# Editing a minibinder against a Streptomyces PqqD family protein

The target was a PqqD family protein from Streptomyces.

Target sequence: MRVLPGRGVTATVLENGELLLSKAGGDTYKFAPHTAALWIALRQHDGDPAEAANALAELWNAECVLIRAELEMWVDELRAAELCRVEG

Starting binder: NVEENKEWKTRSVSATLPADASEEKIIEIGEKLLEIVKYNYIENGFLGAYAVRDPTLTLKREGDKAILTVTYEILQ

The two are predicted to dock like this:
Amino acid sequence: MRVLPGRGVTATVLENGELLLSKAGGDTYKFAPHTAALWIALRQHDGDPAEAANALAELWNAECVLIRAELEMWVDELRAAELCRVEG
Amino acid sequence: NVEENKEWKTRSVSATLPADASEEKIIEIGEKLLEIVKYNYIENGFLGAYAVRDPTLTLKREGDKAILTVTYEILQ
């Protein structure tokens, strides 16, 4: 499973660590730095949610099962908003 | 005039543990799942959602796994 940016979606990480996701011809969404790290981890791990969650669990010294749940919840919301797409 | 156009929608989130996880661990993870849901929708305003209601935690055992699911409604 690979989580990829949606068609026409532009991602910008701001200086304060927040993430902007903008749809071409559509709305712009802003995410707090913790949530932006979920996006960044997905980009760093070829969109693989399992690998992204493993990396964040190590970085944050946190329960991987909880990070995976949070990441999948967020991906479901992004997909419903067409801000991401899922392959495989 | 800002028109309210949000409605309640059903969502769920799951965490999978080994079936031999202790009861104490299962309860701990379940409580933390609820906190994650509240944080993301209420504190962070996940994609315009700002309220969560009626969370229900369920446990399902399938083979060597214990699957914890929180089902809830969001105003989005």

All structures and binding effects here were inferred by computation, not observed.

## Round 1: V13K and I74V

Binder strand residue V13 lay against target A69 and M73, while I74 grazed target E77. Predicted binding with these edits worsened sharply. No reliable binding pose emerged. A charged lysine may have suited that nonpolar patch poorly, though neither edit was tested alone.

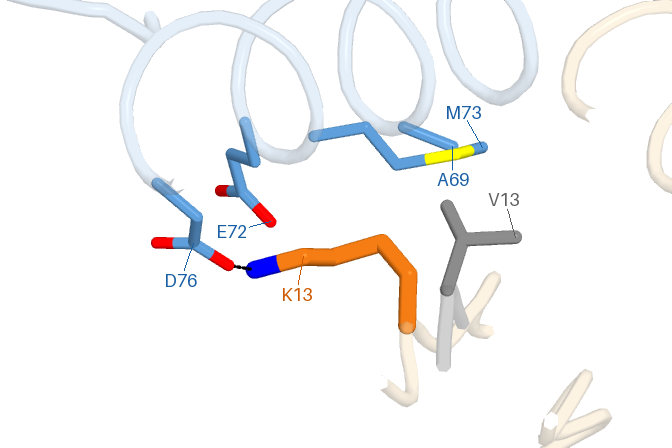
V13K near target A69 and M73, with the old side chain gray, the new one orange and target residues blue. In every panel, a dashed line is a polar contact in that particular model; the text follows the consensus of the predictions, so the two can differ.

## Round 2: R11Y and K32W

Binder R11 formed a salt bridge with target E77, and K32 rested on target L66. The computed effect was strongly unfavorable for binding. The model could not place the variant with confidence. Removing two positive charges facing an acidic surface was a plausible cause.

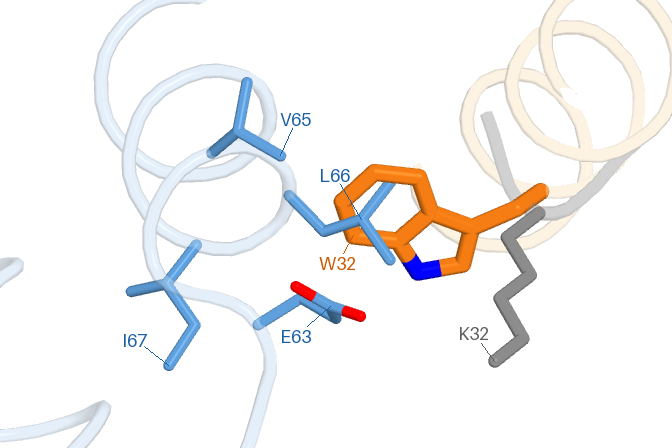
K32W overlaid on the earlier design's pose, near target E63 and L66.

## Round 3: F46T, L47M, Y72H and Q76E

In a binder loop, F46 contacted target W74 and E77, and L47 met target Y29, F31, E77 and L78. Binder Y72 and Q76 brushed target M73 and E77, respectively. The predicted verdict was severe impairment. The pose became uncertain, perhaps because threonine removed aromatic packing or glutamate repelled target E77.

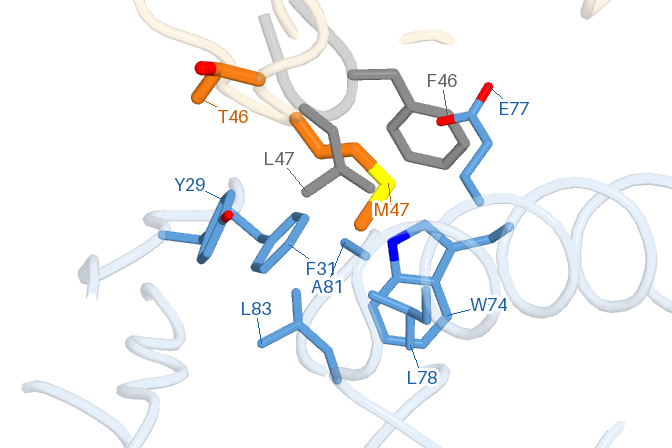
L47M and F46T among target Y29, F31, W74 and E77.

## Round 4: A15K and Y72F

Binder A15 lightly touched target V65 and A69, as Y72 did target M73. These substitutions greatly reduced predicted affinity. No dependable complex was obtained. Lysine may have crowded a spot suited to a small residue.

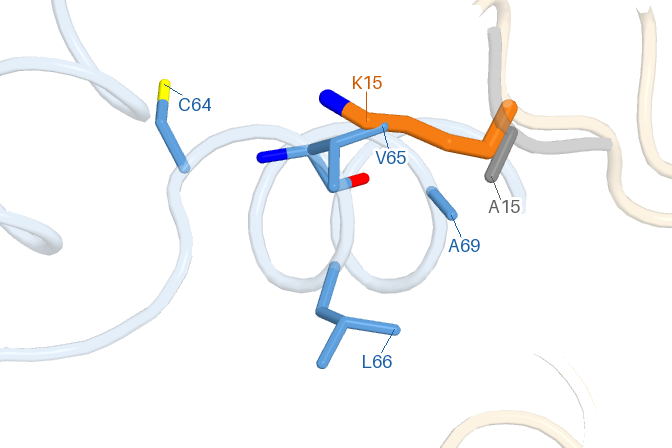
A15K overlaid on the earlier design's pose, near target V65 and A69.

## Round 5: T16V and L47H

Binder T16 skimmed target V65, and L47 sat among target Y29, F31, E77 and L78. Modelled affinity decreased relative to the best design so far, still the starting binder. V16 remained peripheral, H47 kept only target Y29 and F31, and binder N40 lost its hydrogen bond to target E70. Polar histidine probably fitted this largely hydrophobic site less well.

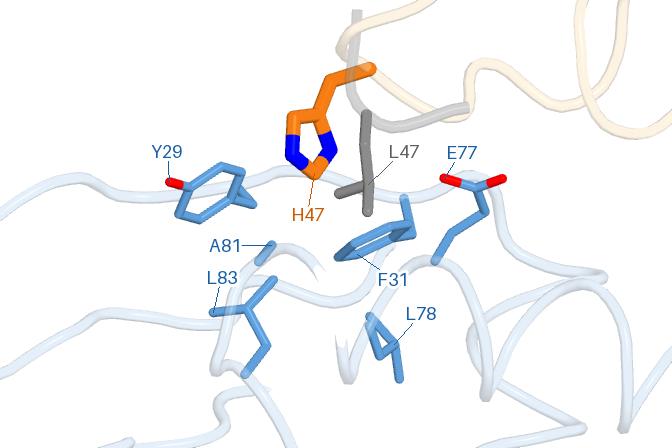
L47H beside target Y29, F31, E77 and L78.

## Round 6: K25R, Y39F, N44Q and F46W

On the binder helix, K25 paired with target E63, while Y39 and N44 grazed target H34 and A32, respectively. Loop residue F46 met target W74 and E77. The binder bearing these edits was predicted to outperform the best design so far, and all four were carried forward.

R25 kept the salt bridge, F39 settled against target H34, and Q44 stayed marginal. W46 contacted target F31, T35, M73 and W74 and hydrogen-bonded to T35. Binder V37 gained target M73, while L17 loosened from target V65. Tryptophan's larger ring and NH donor may have helped, but no edit was isolated.

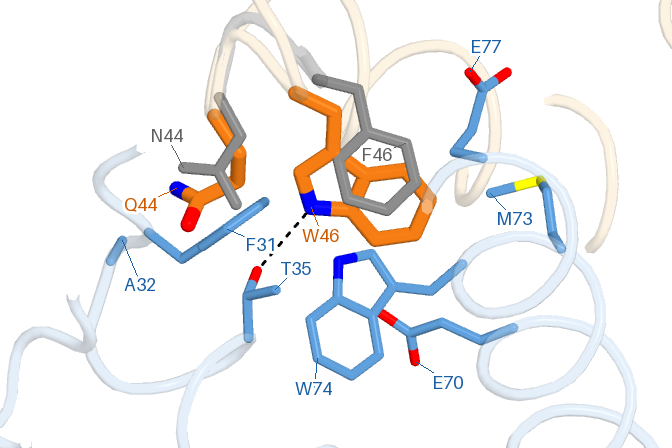
F46W and N44Q near target F31, A32, T35, M73 and W74.

## Round 7: L33M and F39W

Binder helix residues L33 and F39 leaned on target L66 and H34, respectively. Predicted binding with these edits worsened. W39 added no new partner, and M33 scarcely reached target L66, suggesting that branched leucine packed better there.

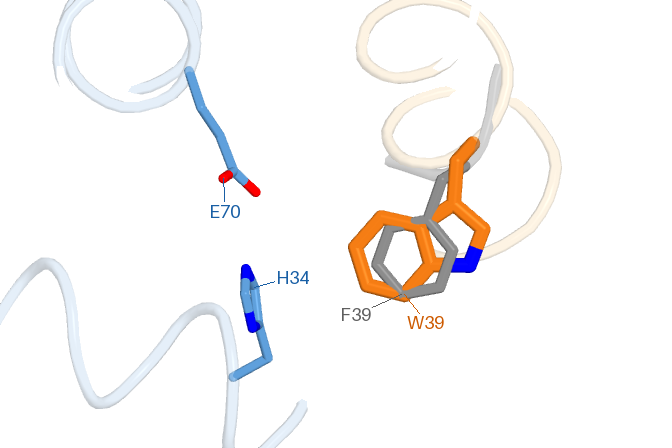
F39W beside target H34 and E70.

## Round 8: A15F and I29F

Binder A15 was in faint contact with target V65, and I29 pressed against target L66. The computed effect on binding was strongly unfavorable. The variant had no trustworthy placement, possibly because the rings were too bulky beside this target helix.

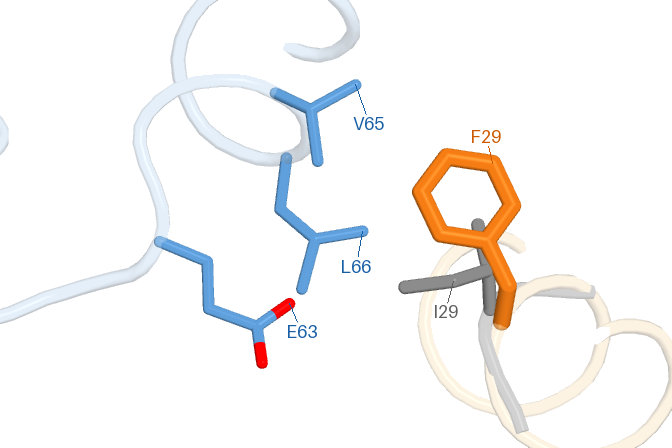
I29F near target E63, V65 and L66.

## Round 9: S14I and Y50T

On the binder strands, S14 brushed target A69 and Y50 had no consistent target partner. The predicted verdict was improvement, and both edits were kept. The contacts were unchanged and did not explain the gain. Both new residues were β-branched and may have stabilized the strands.

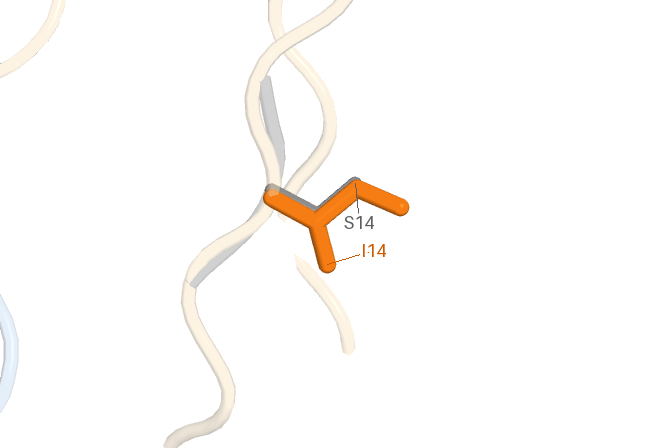
S14I, with no target residue close enough to be drawn.

## Round 10: L17N and Y41H

Binder L17 grazed target V65, while Y41 lay against target E77 and hydrogen-bonded to it. These substitutions reduced predicted affinity. N17 stayed marginal. H41 still touched target E77 but lost the hydrogen bond, probably lacking the reach of tyrosine's hydroxyl.

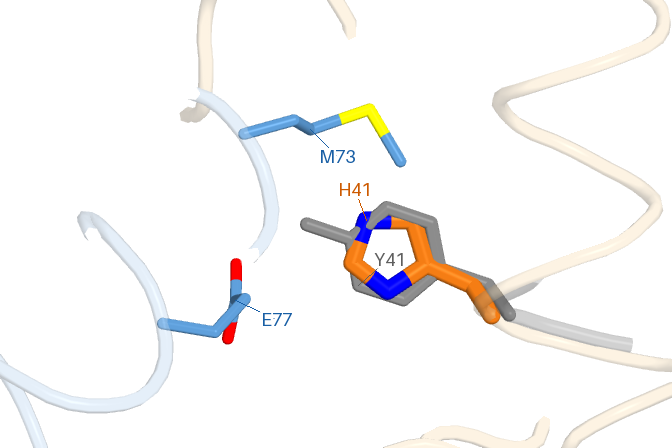
Y41H beside target M73 and E77.

## Round 11: V13Y and Q44R

Binder V13 covered target A69 and M73, and Q44 skimmed target A32, H34 and T35. Modelled affinity was roughly maintained, and the edits were not adopted. Y13 added a hydrogen bond to target E72, and R44 formed a salt bridge with target E70. However, binder I29 and F39 lost their packing against target L66 and H34, respectively, which may have cancelled the gains.

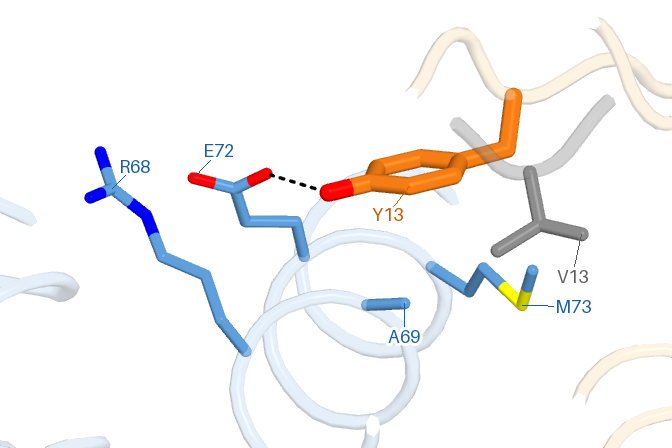
V13Y near target A69, E72 and M73.

## Round 12: I29R and L47F

Binder I29 rested on target L66, and L47 on target Y29, F31 and E77. This variant was predicted to fall far short of the best design so far. Its pose was unresolved. Replacing a hydrophobic contact with charged arginine was a plausible cause, though the pair could not separate the two effects.

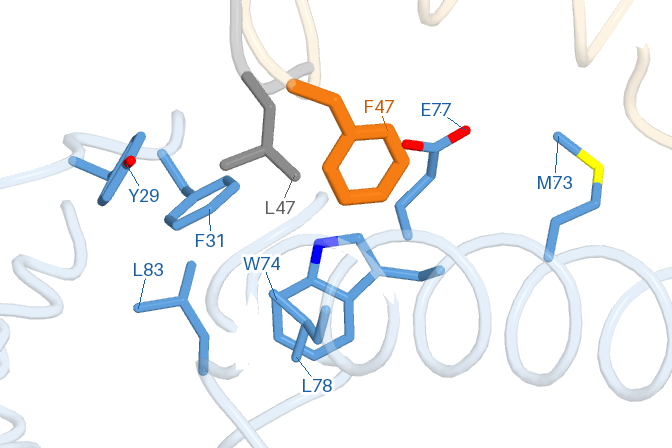
L47F overlaid on the earlier design's pose, near target Y29, F31 and L83.

## Round 13: K32G and Q76H

Binder K32 now formed a salt bridge with target E63 besides touching target L66, and Q76 hydrogen-bonded to target E77. Predicted binding with these edits worsened greatly. G32 lost the salt bridge and most of the packing, and H76 had no stable contact. Glycine may also have destabilized the binder helix.

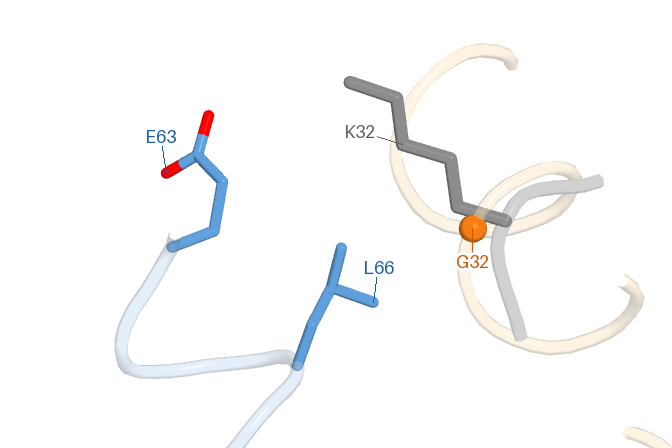
K32G near target E63 and L66.

## Round 14: L47F and Q76L

Binder L47 contacted target Y29, F31 and E77, and Q76 hydrogen-bonded to target E77. The computed effect was favorable for binding, and both edits were carried forward. F47 kept those partners and reached target A81 and L83, while L76 gave up the hydrogen bond. The ring probably filled the hydrophobic site more fully, which also pointed to I29R as the liability in round 12.

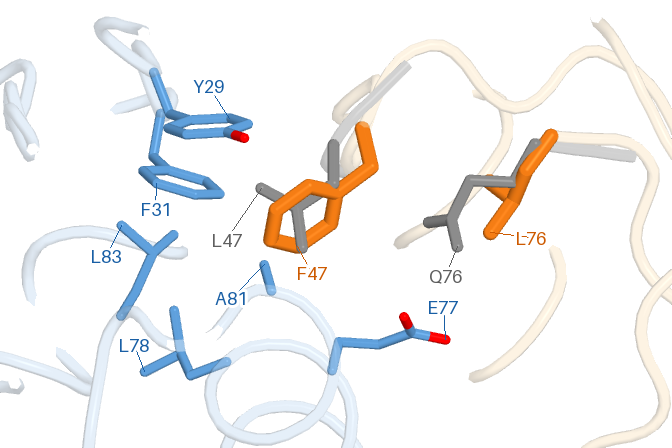
L47F and Q76L near target Y29, F31, E77, A81 and L83.

## Round 15: Q44Y and W46F

Binder Q44 brushed target A32, H34 and T35. W46 lay against target T35, M73 and W74, with a hydrogen bond to T35. The predicted verdict was severe impairment. Y44 met target F31 and A32, and F46 met target F31, W74 and E77 but lost T35 and M73. This was consistent with round 6 in favoring tryptophan, although Y44 could have contributed.

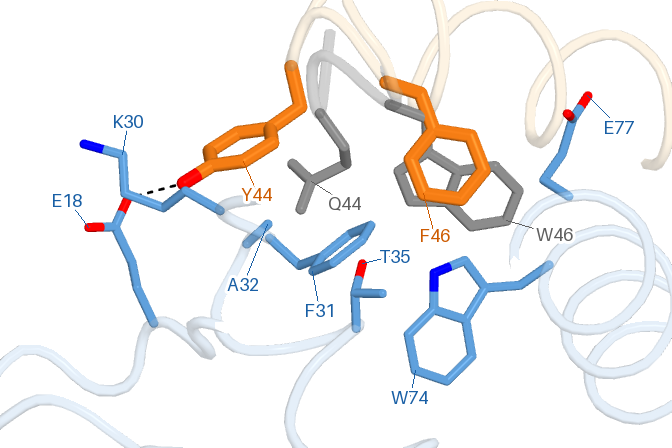
W46F and Q44Y near target F31, A32, T35 and W74.

## Round 16: F47H and L76Y

Binder F47 touched target Y29, F31, E77, A81 and L83, while L76 grazed target E77. These substitutions greatly reduced predicted affinity. Y76 gained a hydrogen bond to target E77, but H47 lost target A81 and L83. As in round 5, histidine seemed a poor replacement for hydrophobic packing.

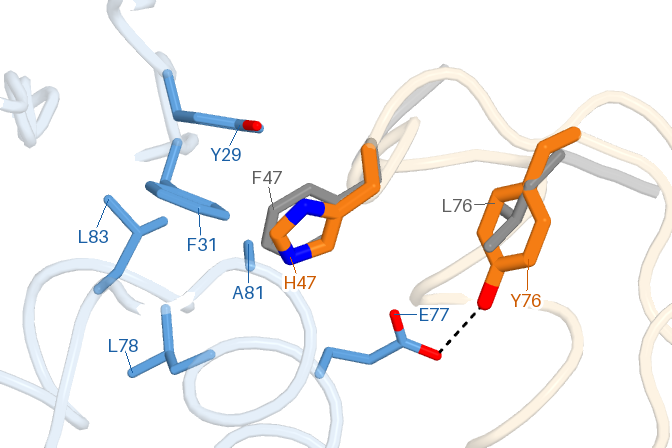
F47H and L76Y near target Y29, F31, E77, A81 and L83.

## The final design

The round 14 design was the best overall, carrying S14I, K25R, Y39F, N44Q, F46W, L47F, Y50T and Q76L. It had a confidently modelled interface and was predicted to bind far better than the starting binder.

Final sequence: NVEENKEWKTRSVIATLPADASEERIIEIGEKLLEIVKFNYIEQGWFGATAVRDPTLTLKREGDKAILTVTYEILL

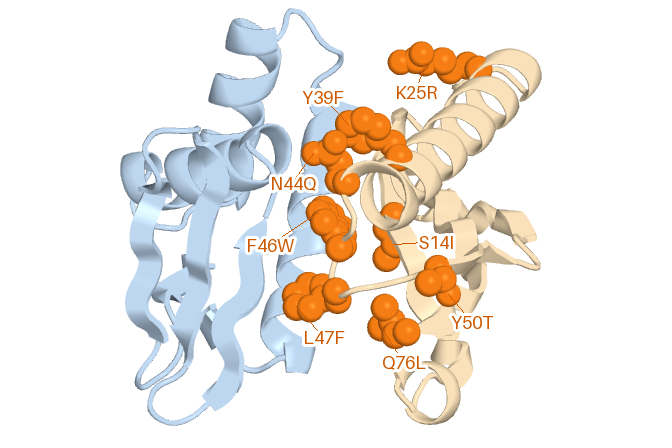
The final complex, with the target pale blue, the binder pale orange and side chains differing from the start as orange spheres.

## What this target wants from a binder

The predictions favored two large aromatics in the binder loop: tryptophan at 46, against target T35, M73 and W74, and phenylalanine at 47, spanning target Y29, F31, A81 and L83. They also favored aliphatic side chains at binder 29, 33 and 36 around target L66, with binder V13 and V37 against target M73 and F39 against target H34.

The target's glutamates were met by positive charges or hydrogen-bond donors: binder R25 and K32 for E63, N40 for E70, and R11 and Y41 for E77.

Because edits always came in groups, the warnings are tentative. The predictions argued against histidine at binder 41 or 47, smaller residues at 46, large residues at 15, arginine or phenylalanine at 29, lysine at 13, and removing the charges at 11 and 32. Extra polar contacts did not improve predicted binding when hydrophobic packing was lost alongside them.